# Side-chain changes in a minibinder against CbpM

The binder covers a long, mostly helical surface of the chaperone modulatory protein CbpM. Leucines and valines make up much of this surface, with charged side chains scattered among them. The binder, 77 residues long, lies against it with three helices.

Target sequence: MGTLTLLTLEAVCARFPDVGEQDIHWWVTQGWVRPDGPLAPEHAADWRFHPVDVARVALIRDLRHDMGVADDTLPLVLSLIDQVYSLRAALHGVAGVLDRLPPEVRQTVLAITEEVDPSGP

Starting binder: MNIEGMSIEELVEEKKEIVEEFKEKQEEFMNRIRDVLEEHGKSDEEIEKVFKDMRKIDELEVKEFSPEVQKILLKIL

Computed backbone of the complex, before any changes:
């Protein structure tokens, strides 16, 4: 694996027929989706969506279109979801340090962690 | 390594504290997400779909780490 395909706005909309370009423009303006490129709407043709961005569009689509979450509730739910991702970003920082350790040191750290948690697999 | 003045034992203990705090705060926020969606009339099935969508994002973000680290992150998340 390892090949990551960046999508244009047109390709994202083709993948999600119930999501229009104006929906994506609005979500980018709100900061709910952050594709690569200049984020001003007049530069939307230059936006490039990583797979994570596409999954984010799917999440927002499910909330709004499939479940009918009200307009005044959607920002609240997305804010709570973003707080979860902020916590996960901090954890990813710790994981990055662990991933840079020599394999033998990393295994020692992981073994100590498992020893303290006897309920682990 | 960005370990300034820390022994391996101190690093492991700090890691455990971070993981425990993360689990507590994540559970709190996930419960708040569930509560808001339930108040909006969403079924358990619909709510689980939201959590599944969130999981897909997690799976994509962890792919840049080694397989060993990926397994640990996905157990915690």
């Amino acid at each position: 694996m390892g090949t990551l395909t960046l999508l244009t706005l047109e390709a994202v909309c083709a993948r999600f027929p119930d999501v229009g370009e104006q929906d994506i423009h609005w979500w980018v303006t709100q900061g709910w989706v952050r594709p690569d490129g200049p984020l001003a709407p007049e530069h939307a043709a230059d936006w490039r969506f990583h797979p994570v961005d596409v999954a984010r569009v799917a999440l927002i689509r499910d909330l709004r279109h499939d479940m009918g979450v009200a307009d005044d509730t959607l920002p609240l739910v997305l804010s709570l979801i973003d707080q979860v991702y902020s916590l996960r970003a901090a954890l990813h920082g710790v994981a990055g340090v662990l991933d840079r350790l020599p394999p033998e040191v990393r295994q020692t750290v992981l073994a100590i962690t498992e020893e303290v948690d006897p309920s682990g697999p | 390594m960005n370990i300034e003045g820390m022994s391996i034992e101190e690093l492991v203990e700090e890691k455990k504290e971070i993981v425990e705090e993360f689990k507590e705060k994540q559970e709190e926020f996930m419960n708040r997400i569930r509560d808001v969606l339930e108040e909006h009339g969403k079924s358990d099935e619909e709510i689980e779909k939201v959590f599944k969508d969130m999981r897909k994002i997690d799976e994509l973000e962890v792919k840049e780490f080694s397989p060993e680290v990926q397994k640990i992150l996905l157990k915690i998340l």

All structures and outcomes here are computed predictions, with no experiment behind them. Each variant is built on the baseline, the best design so far, and compared with it. Residues belong to the binder unless marked as the target's.

1. For the K15->F variant, predicted binding to the target improves greatly. In the first helix, K15 only grazes target L98, V109 and T113, whereas F15 settles against target V94, L98 and V109. An aromatic ring probably suits this nonpolar patch better than a flexible chain ending in a charge. F15 enters the baseline.

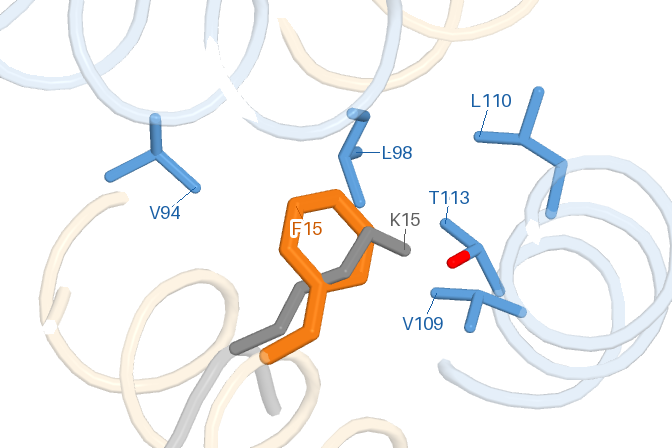
K15->F near target V94, L98 and V109, with the old side chain gray, the new one orange and target residues blue. The close-ups each come from a single predicted structure, whose polar contacts are dashed; a bond that most other predictions lack is treated as absent in the text.

2. With M1->F and Q26->A together, affinity is estimated to be far lower than the baseline's. At the N-terminus, F1 meets target V97 where M1 met target V94. In the first helix, alanine cannot keep the hydrogen bond from Q26 to target R88, and elsewhere K75 loses its salt bridge to target E114. The missing polar bonds are a plausible cause, but neither change is tested alone. Both are dropped.

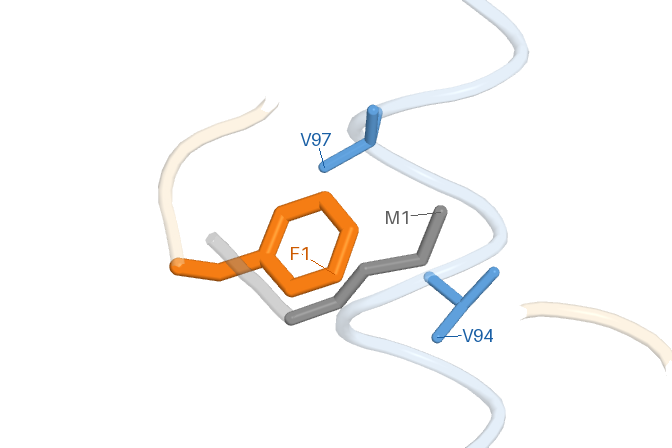
M1->F with target V94 and V97, the old binder superimposed on the new pose.

3. The predicted interface for F29->V is likely better than that of the baseline. F29, in the first helix, touches target Q83, V84 and L87, while the smaller valine sits against target L80 and V84. Q26 also reaches target V84, and more distant contacts are both gained and lost. Less bulk may let the helix seat more comfortably here. V29 is carried forward.

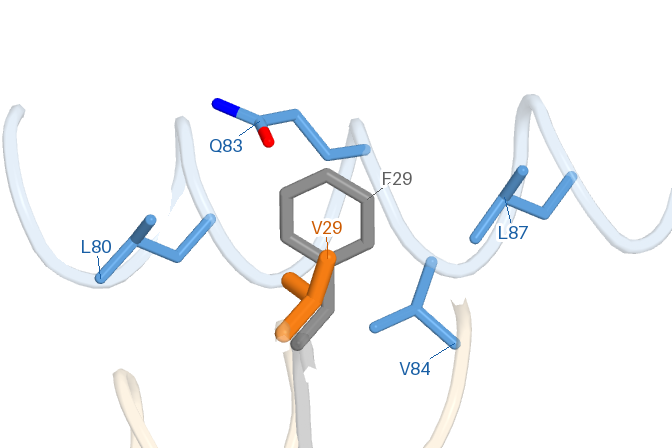
F29->V beside target L80, Q83, V84 and L87.

4. Relative to the baseline, M54->W is predicted to bind far worse. M54, in the second helix, nestles among target L59, I81, V84 and Y85, with a backbone hydrogen bond to the last. Tryptophan retains only target I81 and V84, and Q26 loses its bond to target R88. The rigid double ring probably cannot follow a recess that flexible methionine fits. M54 stays.

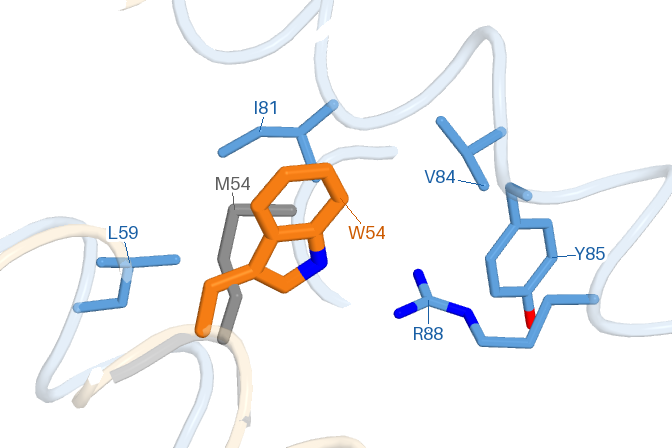
M54->W among target L59, I81, V84 and Y85.

5. For the binder carrying F65->L, modeled association is on par with the baseline. From the loop before the third helix, F65 covers target H92, A95, G96 and D99, while leucine reaches only target A95. The ring's wider footprint apparently adds little, although contacts along the first helix shift too. The baseline keeps F65.

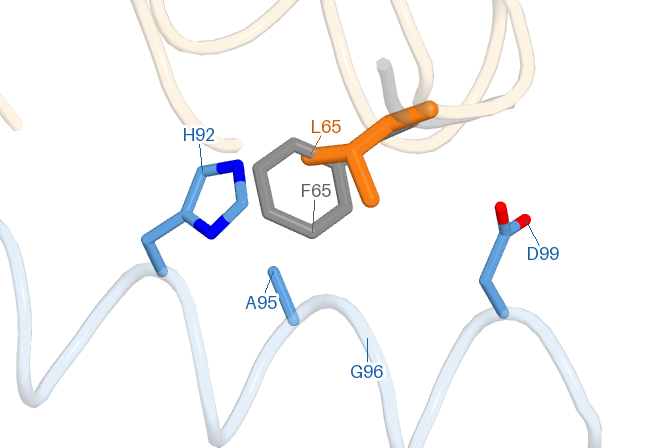
F65->L facing target H92, A95, G96 and D99.

6. The modeled complex suggests that K42->H leaves binding about where the baseline has it. In the loop after the first helix, both side chains rest on target M67 and V69, but only lysine hydrogen-bonds to the backbone of target M67. That bond seems dispensable. The change is not adopted.

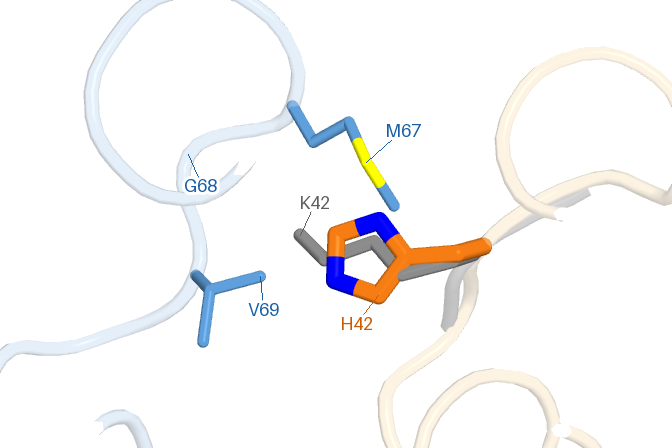
K42->H next to target M67, G68 and V69.

7. For the I18->R variant, predicted binding persists essentially unchanged. Either residue at this first-helix position lies against target V94. Arginine's hydrocarbon stem can presumably supply that contact while its charged tip stays in water. I18 remains.

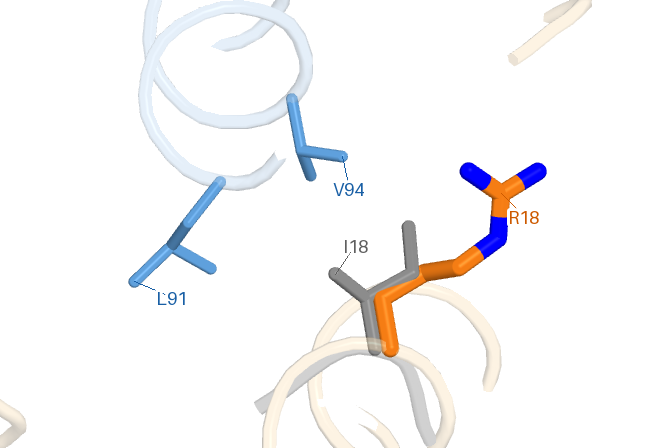
I18->R with target L91 and V94.

8. The affinity of the variant with R32->Y and S66->D is estimated to be far below the baseline's. Y32 keeps the first helix's contact with target L80. In the loop, S66 hydrogen-bonds to target D99 through both backbone and side chain; aspartate loses both bonds and sets one negative charge beside another. This is the likelier source of the damage, though the pairing prevents firm attribution. Neither change is kept.

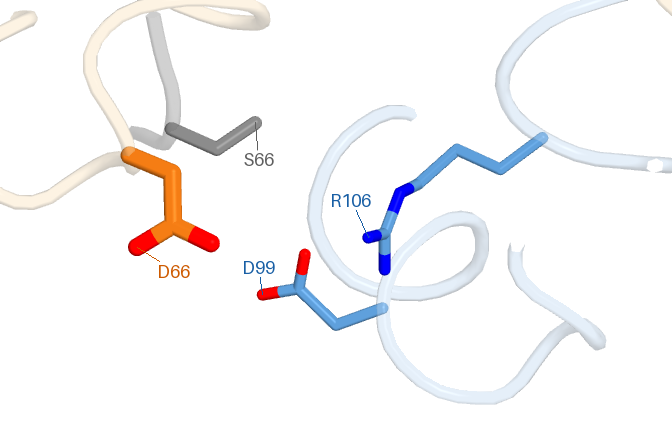
S66->D near target D99 and R106.

9. The computed interface for K75->R is likely about as good as the baseline's. Arginine preserves the salt bridge from the third helix to target E114 and also leans against that residue. Either positive side chain appears to serve, and K75 stays.

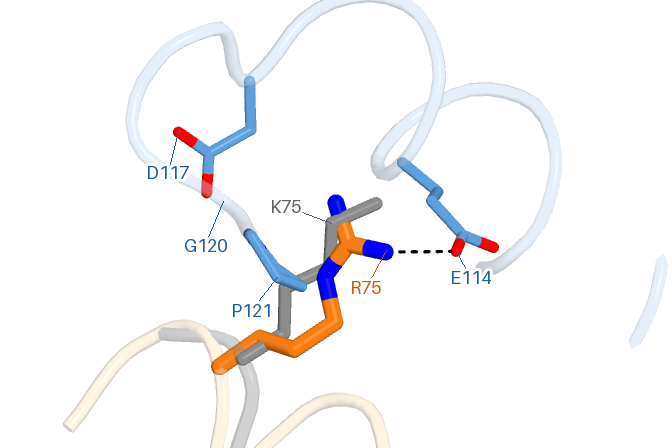
K75->R with target E114 and D117.

10. Against the baseline, the variant with V19->F and L77->Y is expected to bind better. V19 hardly reaches target L91 from the first helix, whereas F19 spans target L91 and V109. At the C-terminus, Y77 keeps leucine's contact with target R88 and adds a backbone hydrogen bond to it. Fuller nonpolar packing, the new bond or both could account for the gain. Both changes join the baseline.

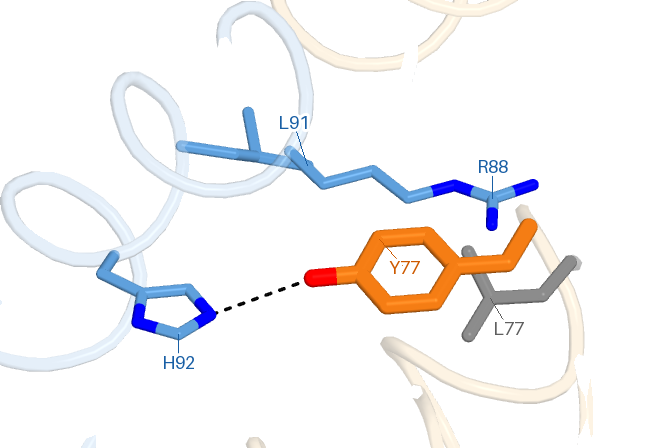
L77->Y beside target R88, L91 and H92.

11. For the binder carrying M30->K and K42->H, predicted association roughly matches the baseline. Position 30, in the first helix, gives up its contact with target V84 and brings a positive charge near target R88. H42 again lacks the bond to target M67. These contacts look unfavorable and do not explain the even result, though L37 does gain a contact with target M67. The baseline stands.

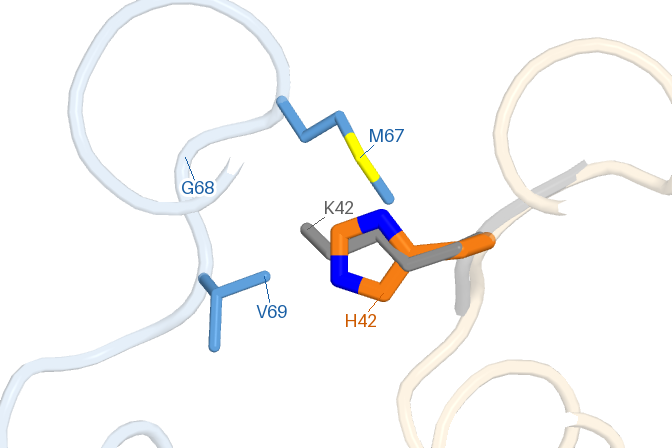
K42->H alongside target M67, G68 and V69.

12. The modeled complex suggests that K42->H alone makes no appreciable difference to binding on the current baseline. Histidine again holds target M67 and V69 without the hydrogen bond, and far away K71 gains a salt bridge to target E114. Read with the previous variant, this implies that M30->K costs little too. K42 is retained.

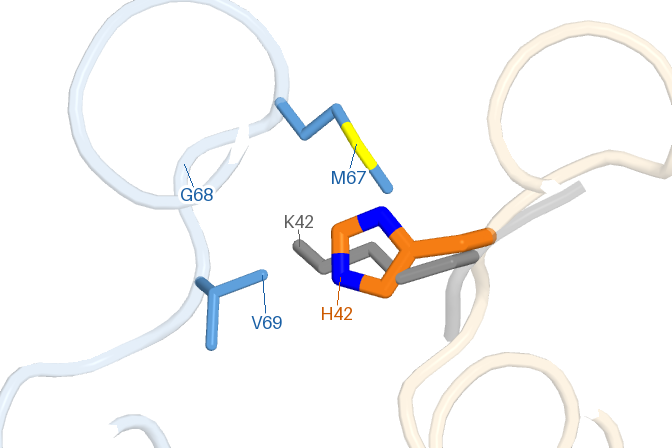
K42->H and the target stretch from M67 to V69.

13. For the E68->W variant, binding is predicted to hold about steady. E68, in the third helix, forms a salt bridge with target R106 and a hydrogen bond with target Q107. Tryptophan instead lies against target L98, R106 and V109 and bonds to the backbone of target L98, while S66 loses its backbone bond to target D99. Gains and losses may cancel. E68 stays.

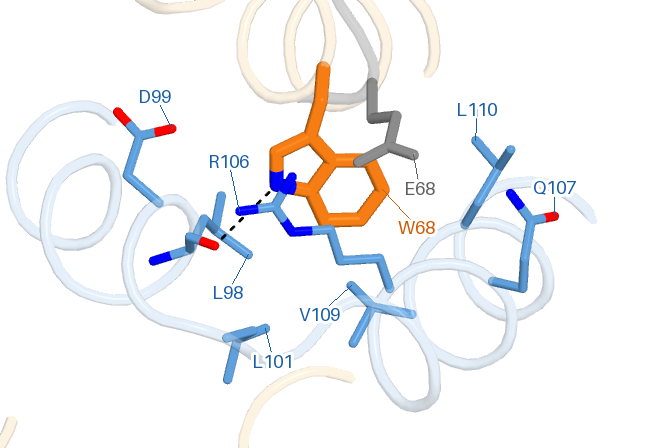
E68->W among target L98, D99, R106, Q107 and V109.

14. With L11->I and K42->H, estimated affinity is close to the baseline's. In the first helix, L11 touches target L101 and V105, and isoleucine keeps only the former. H42 behaves as before. F15 and F19 pick up target V97 and T113 respectively, which may offset the losses. Neither change is carried forward.

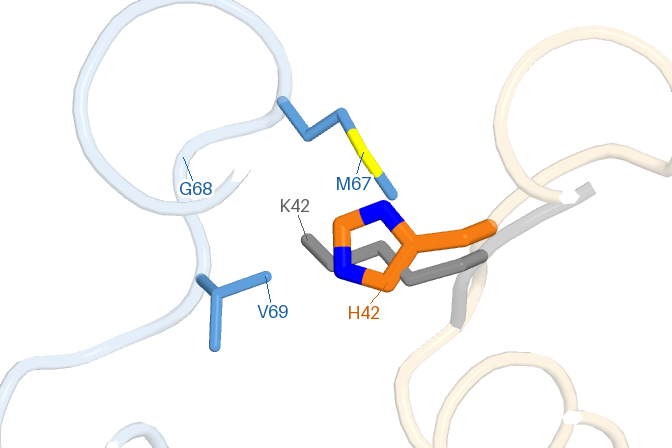
K42->H shown with target M67, G68 and V69.

15. The predicted interface for K49->R is likely level with the baseline's. From the second helix, both residues form salt bridges with target D62 and D66, although arginine also approaches the like-charged target R61. Keeping a positive charge at the acidic pair probably explains the tie. K49 remains.

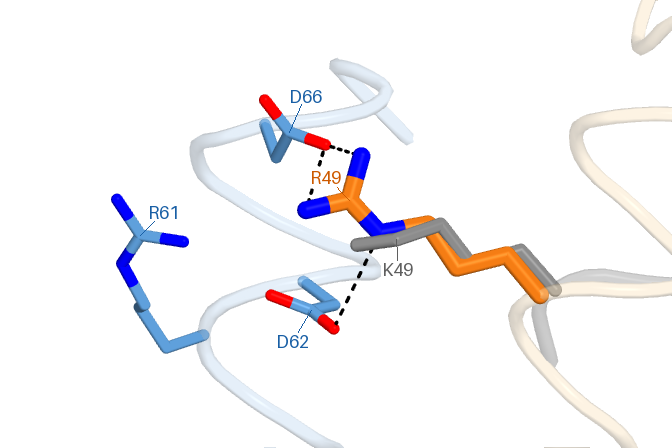
K49->R facing target R61, D62 and D66.

16. Relative to the baseline, the variant with I18->Y and Y77->E is expected to bind about the same. Y18 adds target L91 to the existing contact with target V94. E77 loses the backbone bond to target R88, but touches target R88 and L91 and hydrogen-bonds to target H92. D58 also loses its salt bridge to target R88. The two changes could each be neutral or could mask one another, and neither is kept.

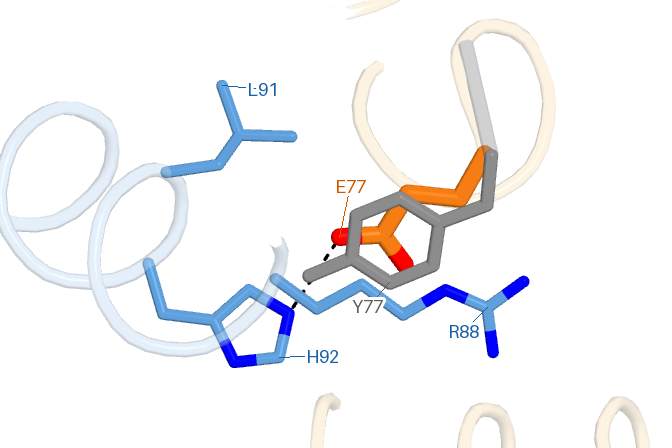
Y77->E near target R88, L91 and H92.

17. For the binder carrying R32->M, computed association is on par with the baseline. Methionine rests on target L80 as arginine does, so this contact seems not to need a charge. That fits with S66->D being the harmful change in variant 8, without proving it. R32 stays.

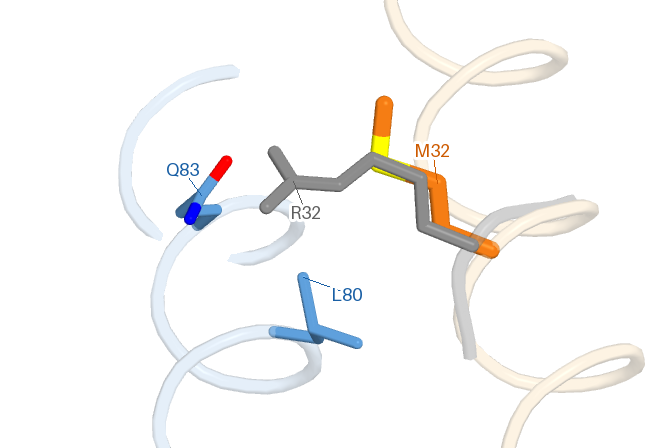
R32->M beside target L80 and Q83.

The best design overall is variant 10, which carries K15->F, V19->F, F29->V and L77->Y. It is predicted to bind far better than the starting binder, and its interface is modeled with confidence.

Final binder: MNIEGMSIEELVEEFKEIFEEFKEKQEEVMNRIRDVLEEHGKSDEEIEKVFKDMRKIDELEVKEFSPEVQKILLKIY

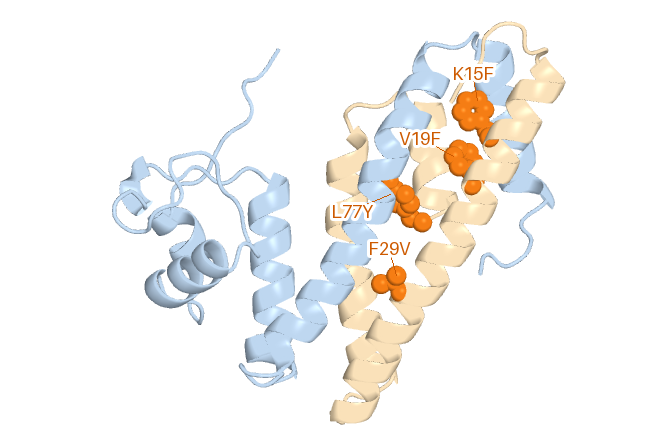
The whole final complex, with the target pale blue, the binder pale orange and side chains that differ from the start as orange spheres.

## What this target wants from a binder

The predictions favor generous nonpolar packing on the patch formed by target L91, V94, L98 and V109. Phenylalanine at binder position 15 has the clearest support, while F19 and Y77 are supported only as a pair. Around target L80, I81 and V84 they favor less bulk: valine over phenylalanine at binder position 29, and methionine strongly over tryptophan at 54.

They also favor keeping neutral hydrogen-bonding side chains, Q26 opposite target R88 and S66 opposite target D99, although both inferences rest on paired changes. Positive side chains at binder positions 49 and 75 complement the target's acidic residues, with lysine and arginine about equal. Binder positions 11, 18, 30, 32, 42, 65 and 68 accept the replacements tried without a clear gain, even where contacts are added.

The modeled results argue against lysine at binder position 15 and large rings at 29 or 54 and, less certainly, against removing the hydrogen bond at 26 or placing an acid at 66.